The target is a ficolin-1-like protein from the melanogaster group.

Target sequence: SSSCLDYDYEKGLRRIKVPGAESFEVLCHSEIAGHGWTIVLRNLGNANFNRNWTEYKYGFGVWGSSFFRGLEVLHLMTRSQPHEVYVVANLKDETTLSNHFDEIVVGGEPEDYRLKSIGKPKSKELLFMKSQVNAKFTTYDRNNAGTKTNYAVMNNAGWWYSKKNQLSFTNSPNDVEEILMLIRPKT

Starting minibinder: MSEEEEEEVKEEREAVYEFAVILYMKLKDPEDRKILRSIAEELKENPSKEFVKEMAKIVDEFIEKLKKR

The two are predicted to dock like this:
């Protein structure tokens, strides 16, 4: 199986294999955006997202709670076939903010996991990921933003920061019940 | 306005909206949150170029506040 699409409608941990890598586990989810989605980031407001390069590369956290799957897995999955991406923030006042883009491509470690594409929005909502396109990934111990200020330190989270993007939504604990980032192969 | 200017305003509006939403989620001060929510709501309503530029300056001030934490 190469993605969550290859499993039936069941949720949970599934093992997938993509070209050029050993198999790995992913968390499949069908409750938010339908069948075949992989959760690659979940923040329930209770986890430390201020992690170093190695942790962001390989992933961190707890499957039943908050976690980031890892930049290497994200790279391998999006390299193996076209993927779309869905981002959701569920706020404590019950407001839901979401964006859905028809493509996500993450480069490999030799290009610092650059966000090579986020694609076109599939909805008319204003977007809160668009300014990250073509940025390299930055953590507090590796500044790839091309700026003197390390924005991962400022935000207490790794992200695709650049001269044009100083903010990340992924560590916003005060008003958020849940932040999710999900990917799925394009049909 | 030229097509080029229209696209630049649209891109700036989207960026300012994005930052306002993120700042709203990060900041605790009720007055700050009220201002940021208002900015996000007004930016949905096809604002003038001048309004977008004014809101960008306000959002930049909030970003500088985060840098000094």
């Amino acid at each position: 199986s190469s993605s969550c699409l290859d499993y039936d409608y069941e949720k949970g941990l599934r093992r997938i294999k993509v070209p050029g890598a050993e198999s790995f586990e992913v968390l499949c989810h069908s409750e938010i955006a339908g069948h075949g989605w992989t959760i690659v980031l979940r923040n329930l407001g209770n986890a430390n997202f201020n992690r170093n390069w190695t942790e962001y590369k390989y992933g961190f956290g707890v499957w039943g709670s908050s976690f980031f799957r890892g930049l290497e897995v994200l790279h391998l999955m999006t390299r193996s076939q076209p993927h779309e991406v869905y981002v959701v923030a569920n706020l404590k006042d019950e407001t839901t903010l979401s964006n859905h883009f028809d493509e996500i491509v993450v480069g490999g470690e030799p290009e610092d996991y650059r966000l090579k594409s986020i694609g076109k929005p599939k909805s008319k909502e204003l977007l809160f990921m668009k300014s990250q396109v073509n940025a390299k990934f930055t953590t507090y111990d590796r500044n790839n933003a091309g700026t003197k200020t390390n924005y991962a330190v400022m935000n207490n989270a790794g992200w695709w920061y650049s001269k044009k993007n100083q903010l990340s939504f992924t560590n916003s604990p005060n008003d958020v019940e849940e932040i999710l980032m999900l990917i799925r192969p394009k049909t | 306005m030229s097509e080029e200017e229209e696209e630049e305003v649209k891109e700036e509006r989207e960026a300012v909206y994005e930052f306002a939403v993120i700042l709203y989620m990060k900041l605790k001060d009720p007055e700050d949150r009220k201002i940021l929510r208002s900015i996000a709501e007004e930016l949905k309503e096809n604002p003038s170029k001048e309004f977008v530029k004014e809101m960008a300056k306000i959002v930049d001030e909030f970003i500088e506040k985060l840098k000094k934490r």

Every structure and every effect on binding described here comes from computational prediction rather than measurement.

The first mutant, E45K, is predicted to be tolerated. Position 45 sits in the binder's second helix, where neither glutamate nor lysine makes steady contact with the target, which probably explains why reversing the charge matters so little. The starting design remains the current lead.

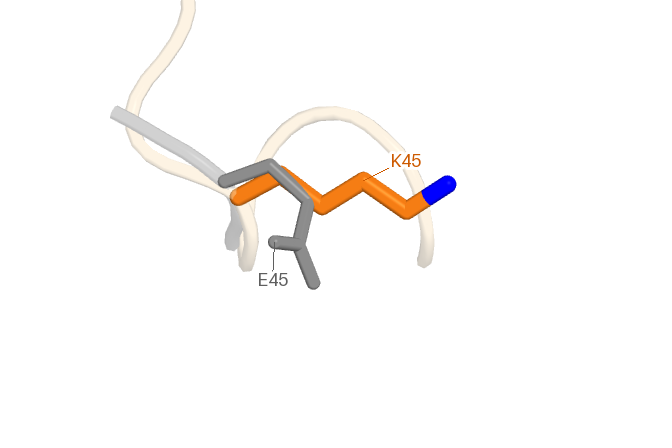
E45K has no target residue near enough to draw; in the close-ups, old side chains are gray, new ones orange and target residues blue. These views use one predicted model apiece and draw its polar contacts as dashes; the description keeps to bonds found in a majority of the models.

L23P+K28Y+K67A is predicted to be severely damaging, and the model cannot place it reliably on the target. In the lead, Leu23 of the first helix rests on the target's Leu167, loop residue Lys28 touches its Asn174, and Lys67 of the third helix meets its Met154 and hydrogen-bonds to its Gln166. A helix-breaking proline is a natural suspect, but the three mutations cannot be separated.

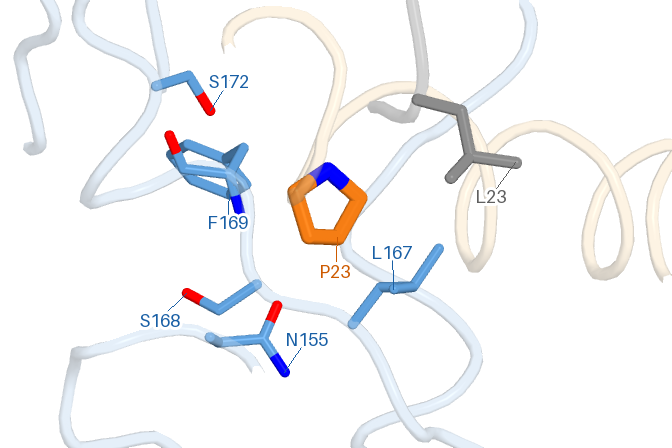
L23P, overlaid on the lead's pose, near the target's Asn155, Leu167 and Phe169.

K67W alone leaves predicted binding about the same. The tryptophan gives up lysine's hydrogen bond but spreads across the target's Tyr151, Met154, Gln166 and Leu167, a largely nonpolar surface that suits a broad ring. Elsewhere, some packing is gained, while binder Arg37 loses its salt bridge to target Asp93 and binder Leu66 leaves Met154. These changes may cancel out, and the lead is unchanged.

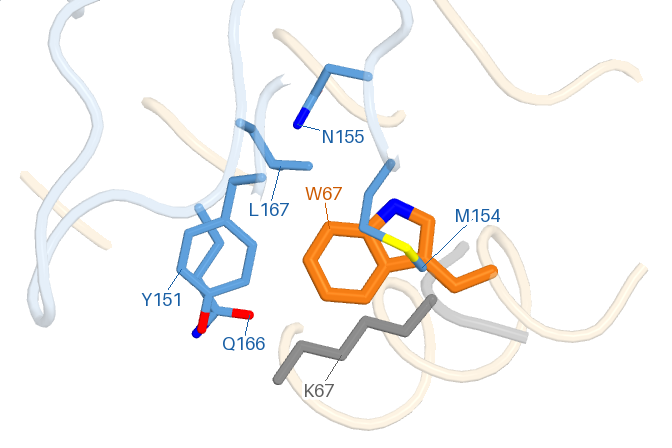
K67W beside the target's Tyr151, Met154, Gln166 and Leu167.

With Y17M+V21L+L23W, the binder is less likely to bind, by the model. All three mutations lie in the first helix, where Tyr17 lay against the target's Leu126, Val21 grazed its Leu97 and Leu23 met its Leu167. Larger side chains at 21 and 23 might crowd the interface, though the mutant's placement is too uncertain to tell.

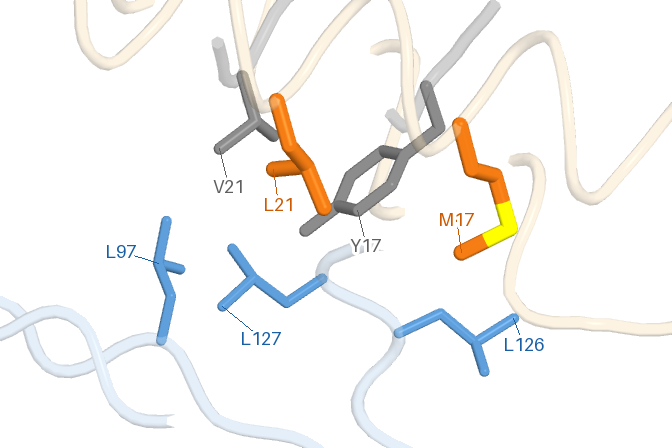
V21L and Y17M near the target's Leu97, Leu126 and Leu127.

M25D brings a large predicted loss. The binder's Met25 reaches from the first helix to the target's Leu91, Ser172 and Val176. No dependable complex emerges with aspartate, probably because a short, charged side chain cannot replace that packing and is costly to bury among nonpolar groups.

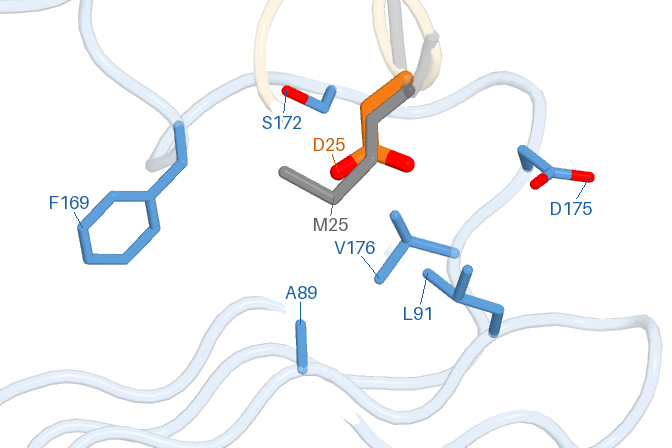
M25D, overlaid on the lead's pose, among the target's Ala89, Leu91, Phe169 and Val176.

L23Y+K28E is predicted to weaken binding sharply and leaves the binding arrangement unresolved. It puts a bulky ring where leucine met the target's Leu167 and reverses the charge beside its Asn174. Every mutant so far that replaces Leu23 has fared worse, which argues for keeping it, although each also carried other mutations.

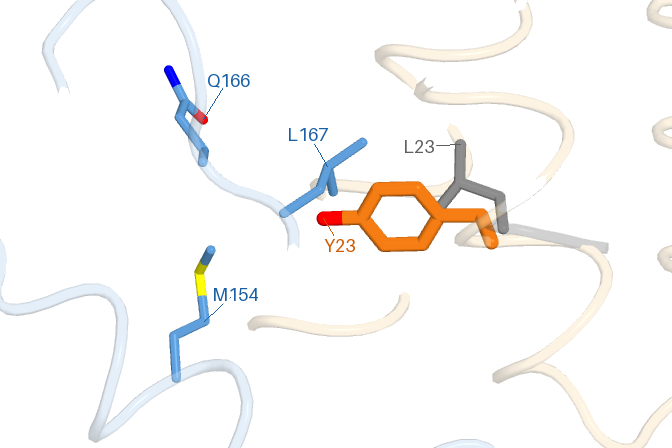
L23Y near the target's Met154, Gln166 and Leu167.

For E18V+F19V, the prediction is essentially neutral. In the first helix, Glu18 lay against the target's Phe128 and Met129, whereas Val18 touches Leu126 instead. Val19 only brushes the Leu167 that Phe19 rested on. Neither original side chain seems essential at this stage, and the lead stays as it is.

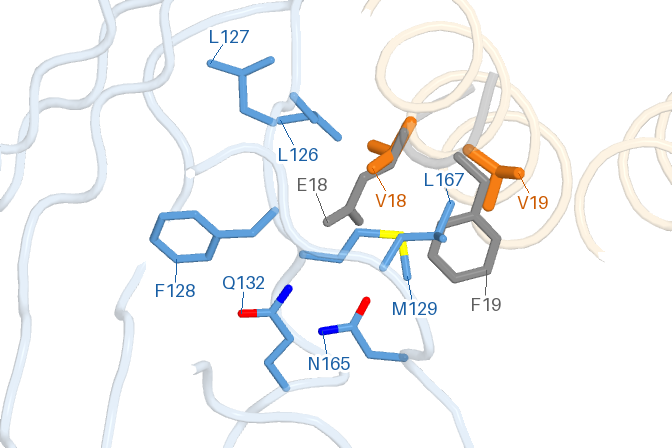
E18V and F19V with the target's Leu126, Phe128, Met129 and Leu167.

E18W+I63Q+K67N comes out as a predicted loss, with no trustworthy model of the complex. Position 18 gains a large ring beside the target's Phe128 and Met129, while the third helix trades its contacts through Ile63 and Lys67 for polar amides. These may suit the target's Leu167 and Met154 poorly, but crowding at 18 is also plausible.

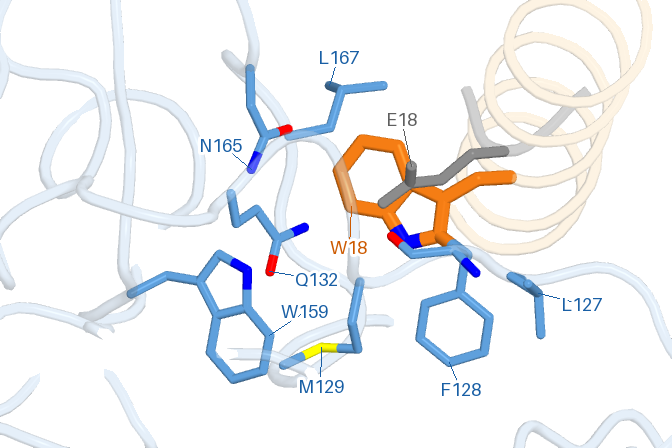
E18W near the target's Phe128, Met129, Gln132 and Trp159.

F19H is predicted to be advantageous and becomes the current lead. Histidine keeps phenylalanine's contact with the target's Leu167, adds one with Asn165 and hydrogen-bonds to the backbone of Gln166. A ring that can both pack and hydrogen-bond appears to suit this partly polar loop, whereas phenylalanine and valine can only pack. The binder's Glu11 also pairs with target Lys164, and its Glu18 bonds to the backbone of target Ser131, although the Arg37 salt bridge is lost.

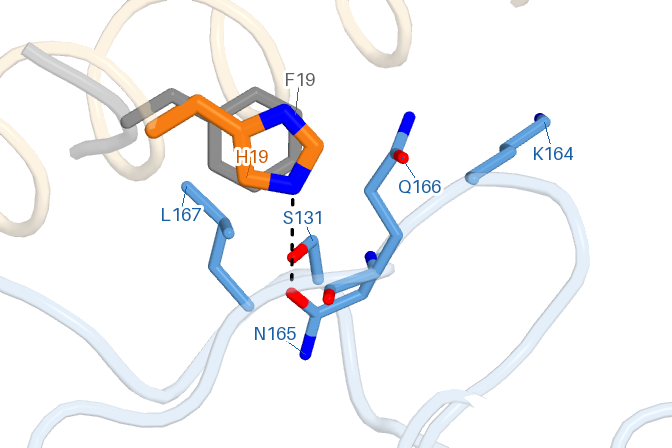
F19H beside the target's Asn165, Gln166 and Leu167.

V16A+S48E+K67W is predicted to strengthen binding further, and all three mutations are carried forward. Position 16, in the first helix, and position 48, in a loop, have no steady target contact before or after. Lys67 had been touching only the target's Met154, while Trp67 also covers Tyr151, Gln166 and Leu167. That wider footprint is a tempting explanation, but K67W made little difference in the starting design. It may work better alongside His19, or the other two mutations may help indirectly.

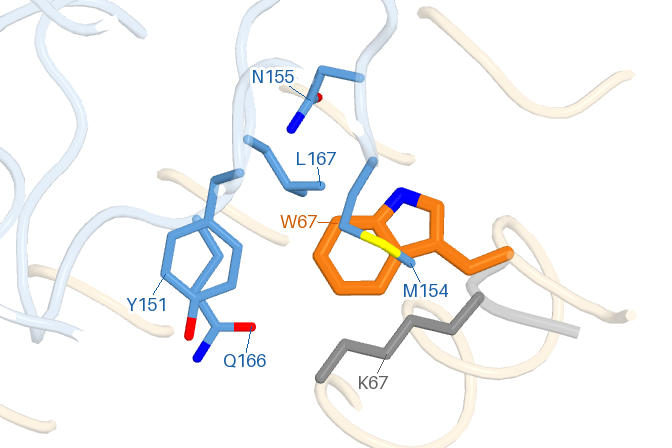
K67W with the target's Tyr151, Met154, Asn155, Gln166 and Leu167.

E41W makes no appreciable predicted difference. From the second helix, Glu41 only skimmed the target's Leu126, and tryptophan settles against it. The added nonpolar contact apparently counts for little, so the lead keeps its glutamate.

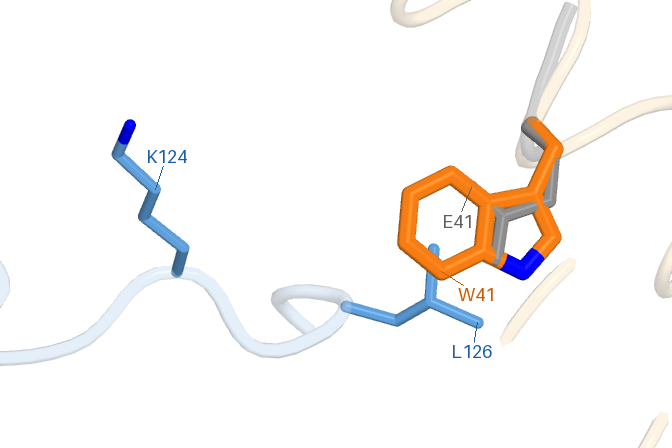
E41W near the target's Lys124 and Leu126.

L36S yields a predicted gain and joins the lead. Neither leucine nor serine at this second-helix position has lasting contact with the target, though binder Glu41 now rests on target Leu126. The smaller side chain might let the helix settle differently, but the contacts do not really explain the result.

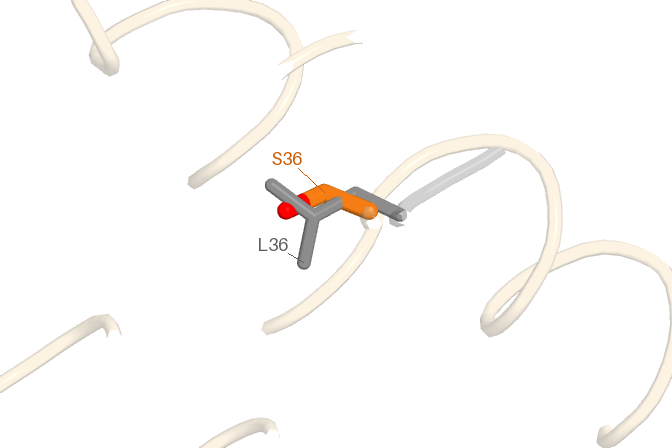
L36S, with no target residue close enough to be drawn.

M25F+L27P makes the binder far less likely to bind, by the model, which finds no convincing way to position it. In the lead, Met25 nestles among the target's Leu91, Leu97, Phe128 and Phe169, while loop residue Leu27 hardly reaches its Asp175. A rigid ring may not fit where flexible methionine does, or proline may distort the loop after the first helix.

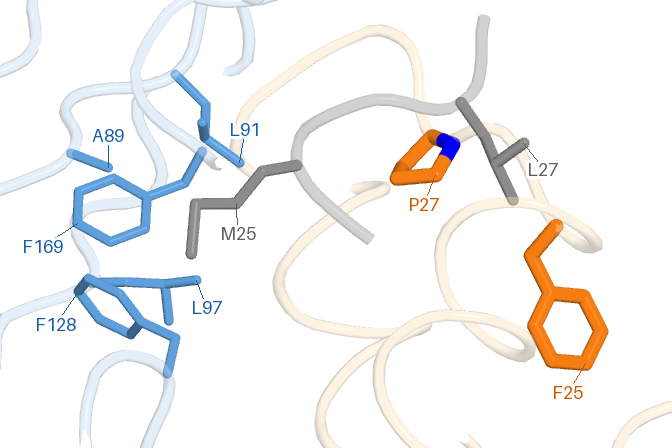
M25F and L27P, overlaid on the lead's pose, with the target's Leu91, Leu97, Phe128 and Phe169.

I22L+R33A is predicted to be highly damaging. Leu22, in the first helix, touches the same target residues as isoleucine, Leu167 and Phe169. Ala33, in the second helix, loses arginine's salt bridge to target Asp93 and only grazes Asn174. Despite some new contacts, the binder's Tyr17 and Glu18 also lose their hydrogen bonds to the backbone of target Leu127 and Lys130. Either the missing charge pair or the altered shape at 22 could have shifted the binder.

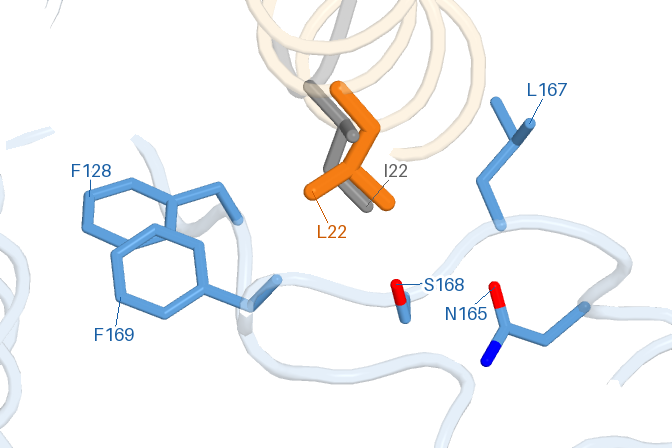
I22L beside the target's Phe128, Leu167 and Phe169.

Y24M+K26L is predicted to improve binding, making it the current lead. Both mutations lie near the end of the first helix. Tyr24 touched the target's Leu91 and Leu97, whereas Met24 touches Leu97 and Leu126. Leu26 exchanges lysine's hydrogen bonds to the backbone of target Ser168 and Asn171 for packing against Leu167 and Ser172. Nearby, the binder's Ile22 reaches target Phe128, Met25 reaches Ala89 and Trp67 hydrogen-bonds to Asn155. The pair seems to give a snugger nonpolar fit, though neither can be credited alone.

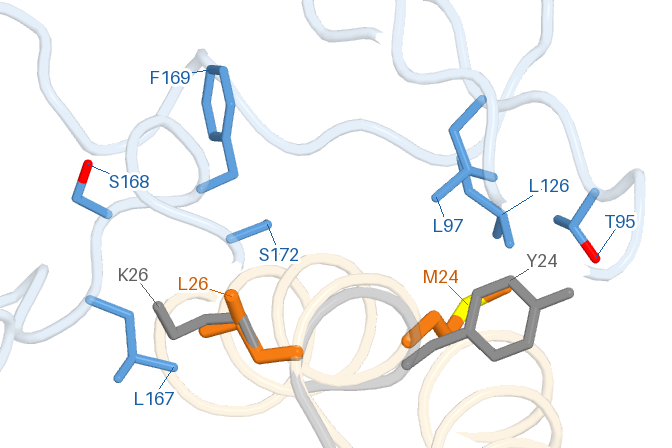
K26L and Y24M with the target's Leu97, Leu126, Leu167 and Ser172.

Y17R causes a steep predicted loss, with no reliable placement on the target. The binder's Tyr17 lies across the target's Leu126 and Leu127 and hydrogen-bonds to the backbone of Leu127. Arginine would bring a positive charge to those leucines, which is probably a poor match.

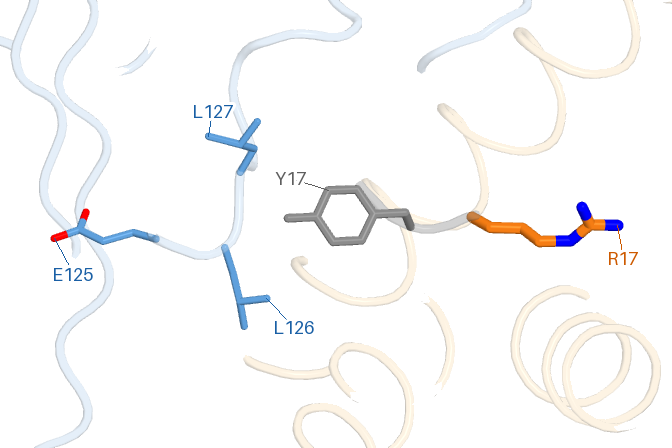
Y17R, overlaid on the lead's pose, near the target's Glu125, Leu126 and Leu127.

Y17M, by contrast, is predicted to be tolerated, and the lead keeps its tyrosine. Methionine makes no steady target contact, and the contacts from binder Val21 to target Leu127 and from Trp67 to Asn155 disappear too. Since tyrosine's interactions appear dispensable, arginine's penalty probably comes from what it introduces. The result also points to V21L or L23W in the earlier triple mutant, although that was built on a different lead.

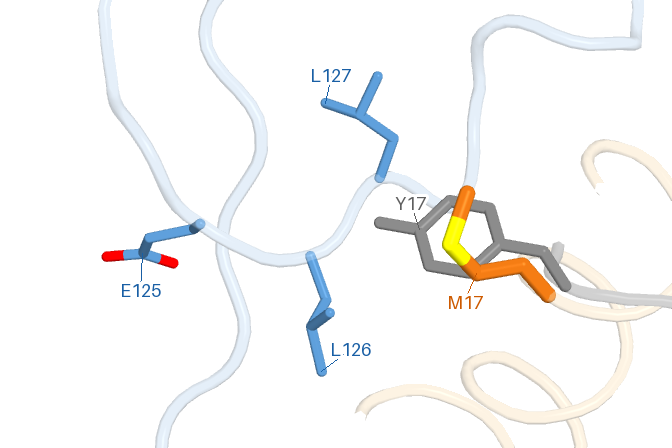
Y17M beside the target's Glu125, Leu126 and Leu127.

The best design overall carries V16A+F19H+Y24M+K26L+L36S+S48E+K67W. It is predicted to bind far better than the starting design, and its interface is modelled with confidence.

Final sequence: MSEEEEEEVKEEREAAYEHAVILMMLLKDPEDRKISRSIAEELKENPEKEFVKEMAKIVDEFIEKLWKR

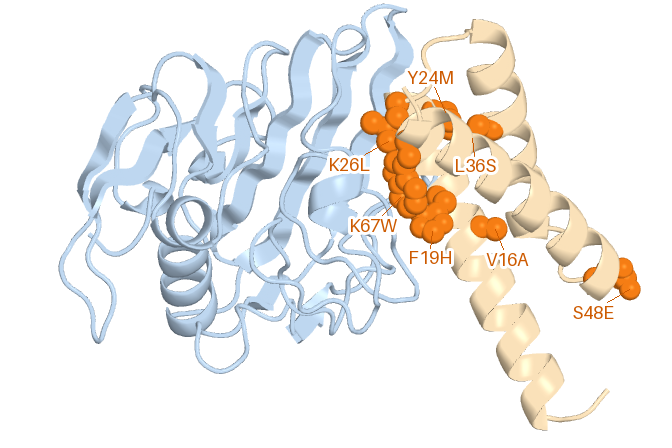
The final complex, with the target in pale blue, the binder in pale orange and the side chains that differ from the start as orange spheres.

Against this target, the predictions favor a first helix with a nonpolar face of medium-sized side chains. Met25 reaches into the patch formed by the target's Ala89, Leu91, Leu97, Phe128 and Phe169. The binder's Ile22, Leu23 and Leu26 gather around target Leu167, while Val21 and Met24 meet target Leu126. From the third helix, Ile63 adds to the packing on Leu167, and the broad ring of Trp67 covers the target's Tyr151 and Met154.

Around this core, the predictions favor well-placed polar groups, most clearly a histidine at binder position 19 that hydrogen-bonds to the backbone of target Gln166. Arg33 pairs with target Asp93 and is probably worth keeping. Tyr17 and Glu18 also bond to the target's backbone, though methionine is tolerated at 17, and valine was tolerated at 18 in an early double mutant.

The clearest things to avoid are aspartate at binder position 25 and arginine at 17, both of which bring charge to nonpolar target surfaces. Prolines at 23 or 27, aromatic rings at 23 or 25, and I22L or R33A also warrant caution, although these were tested only in combinations.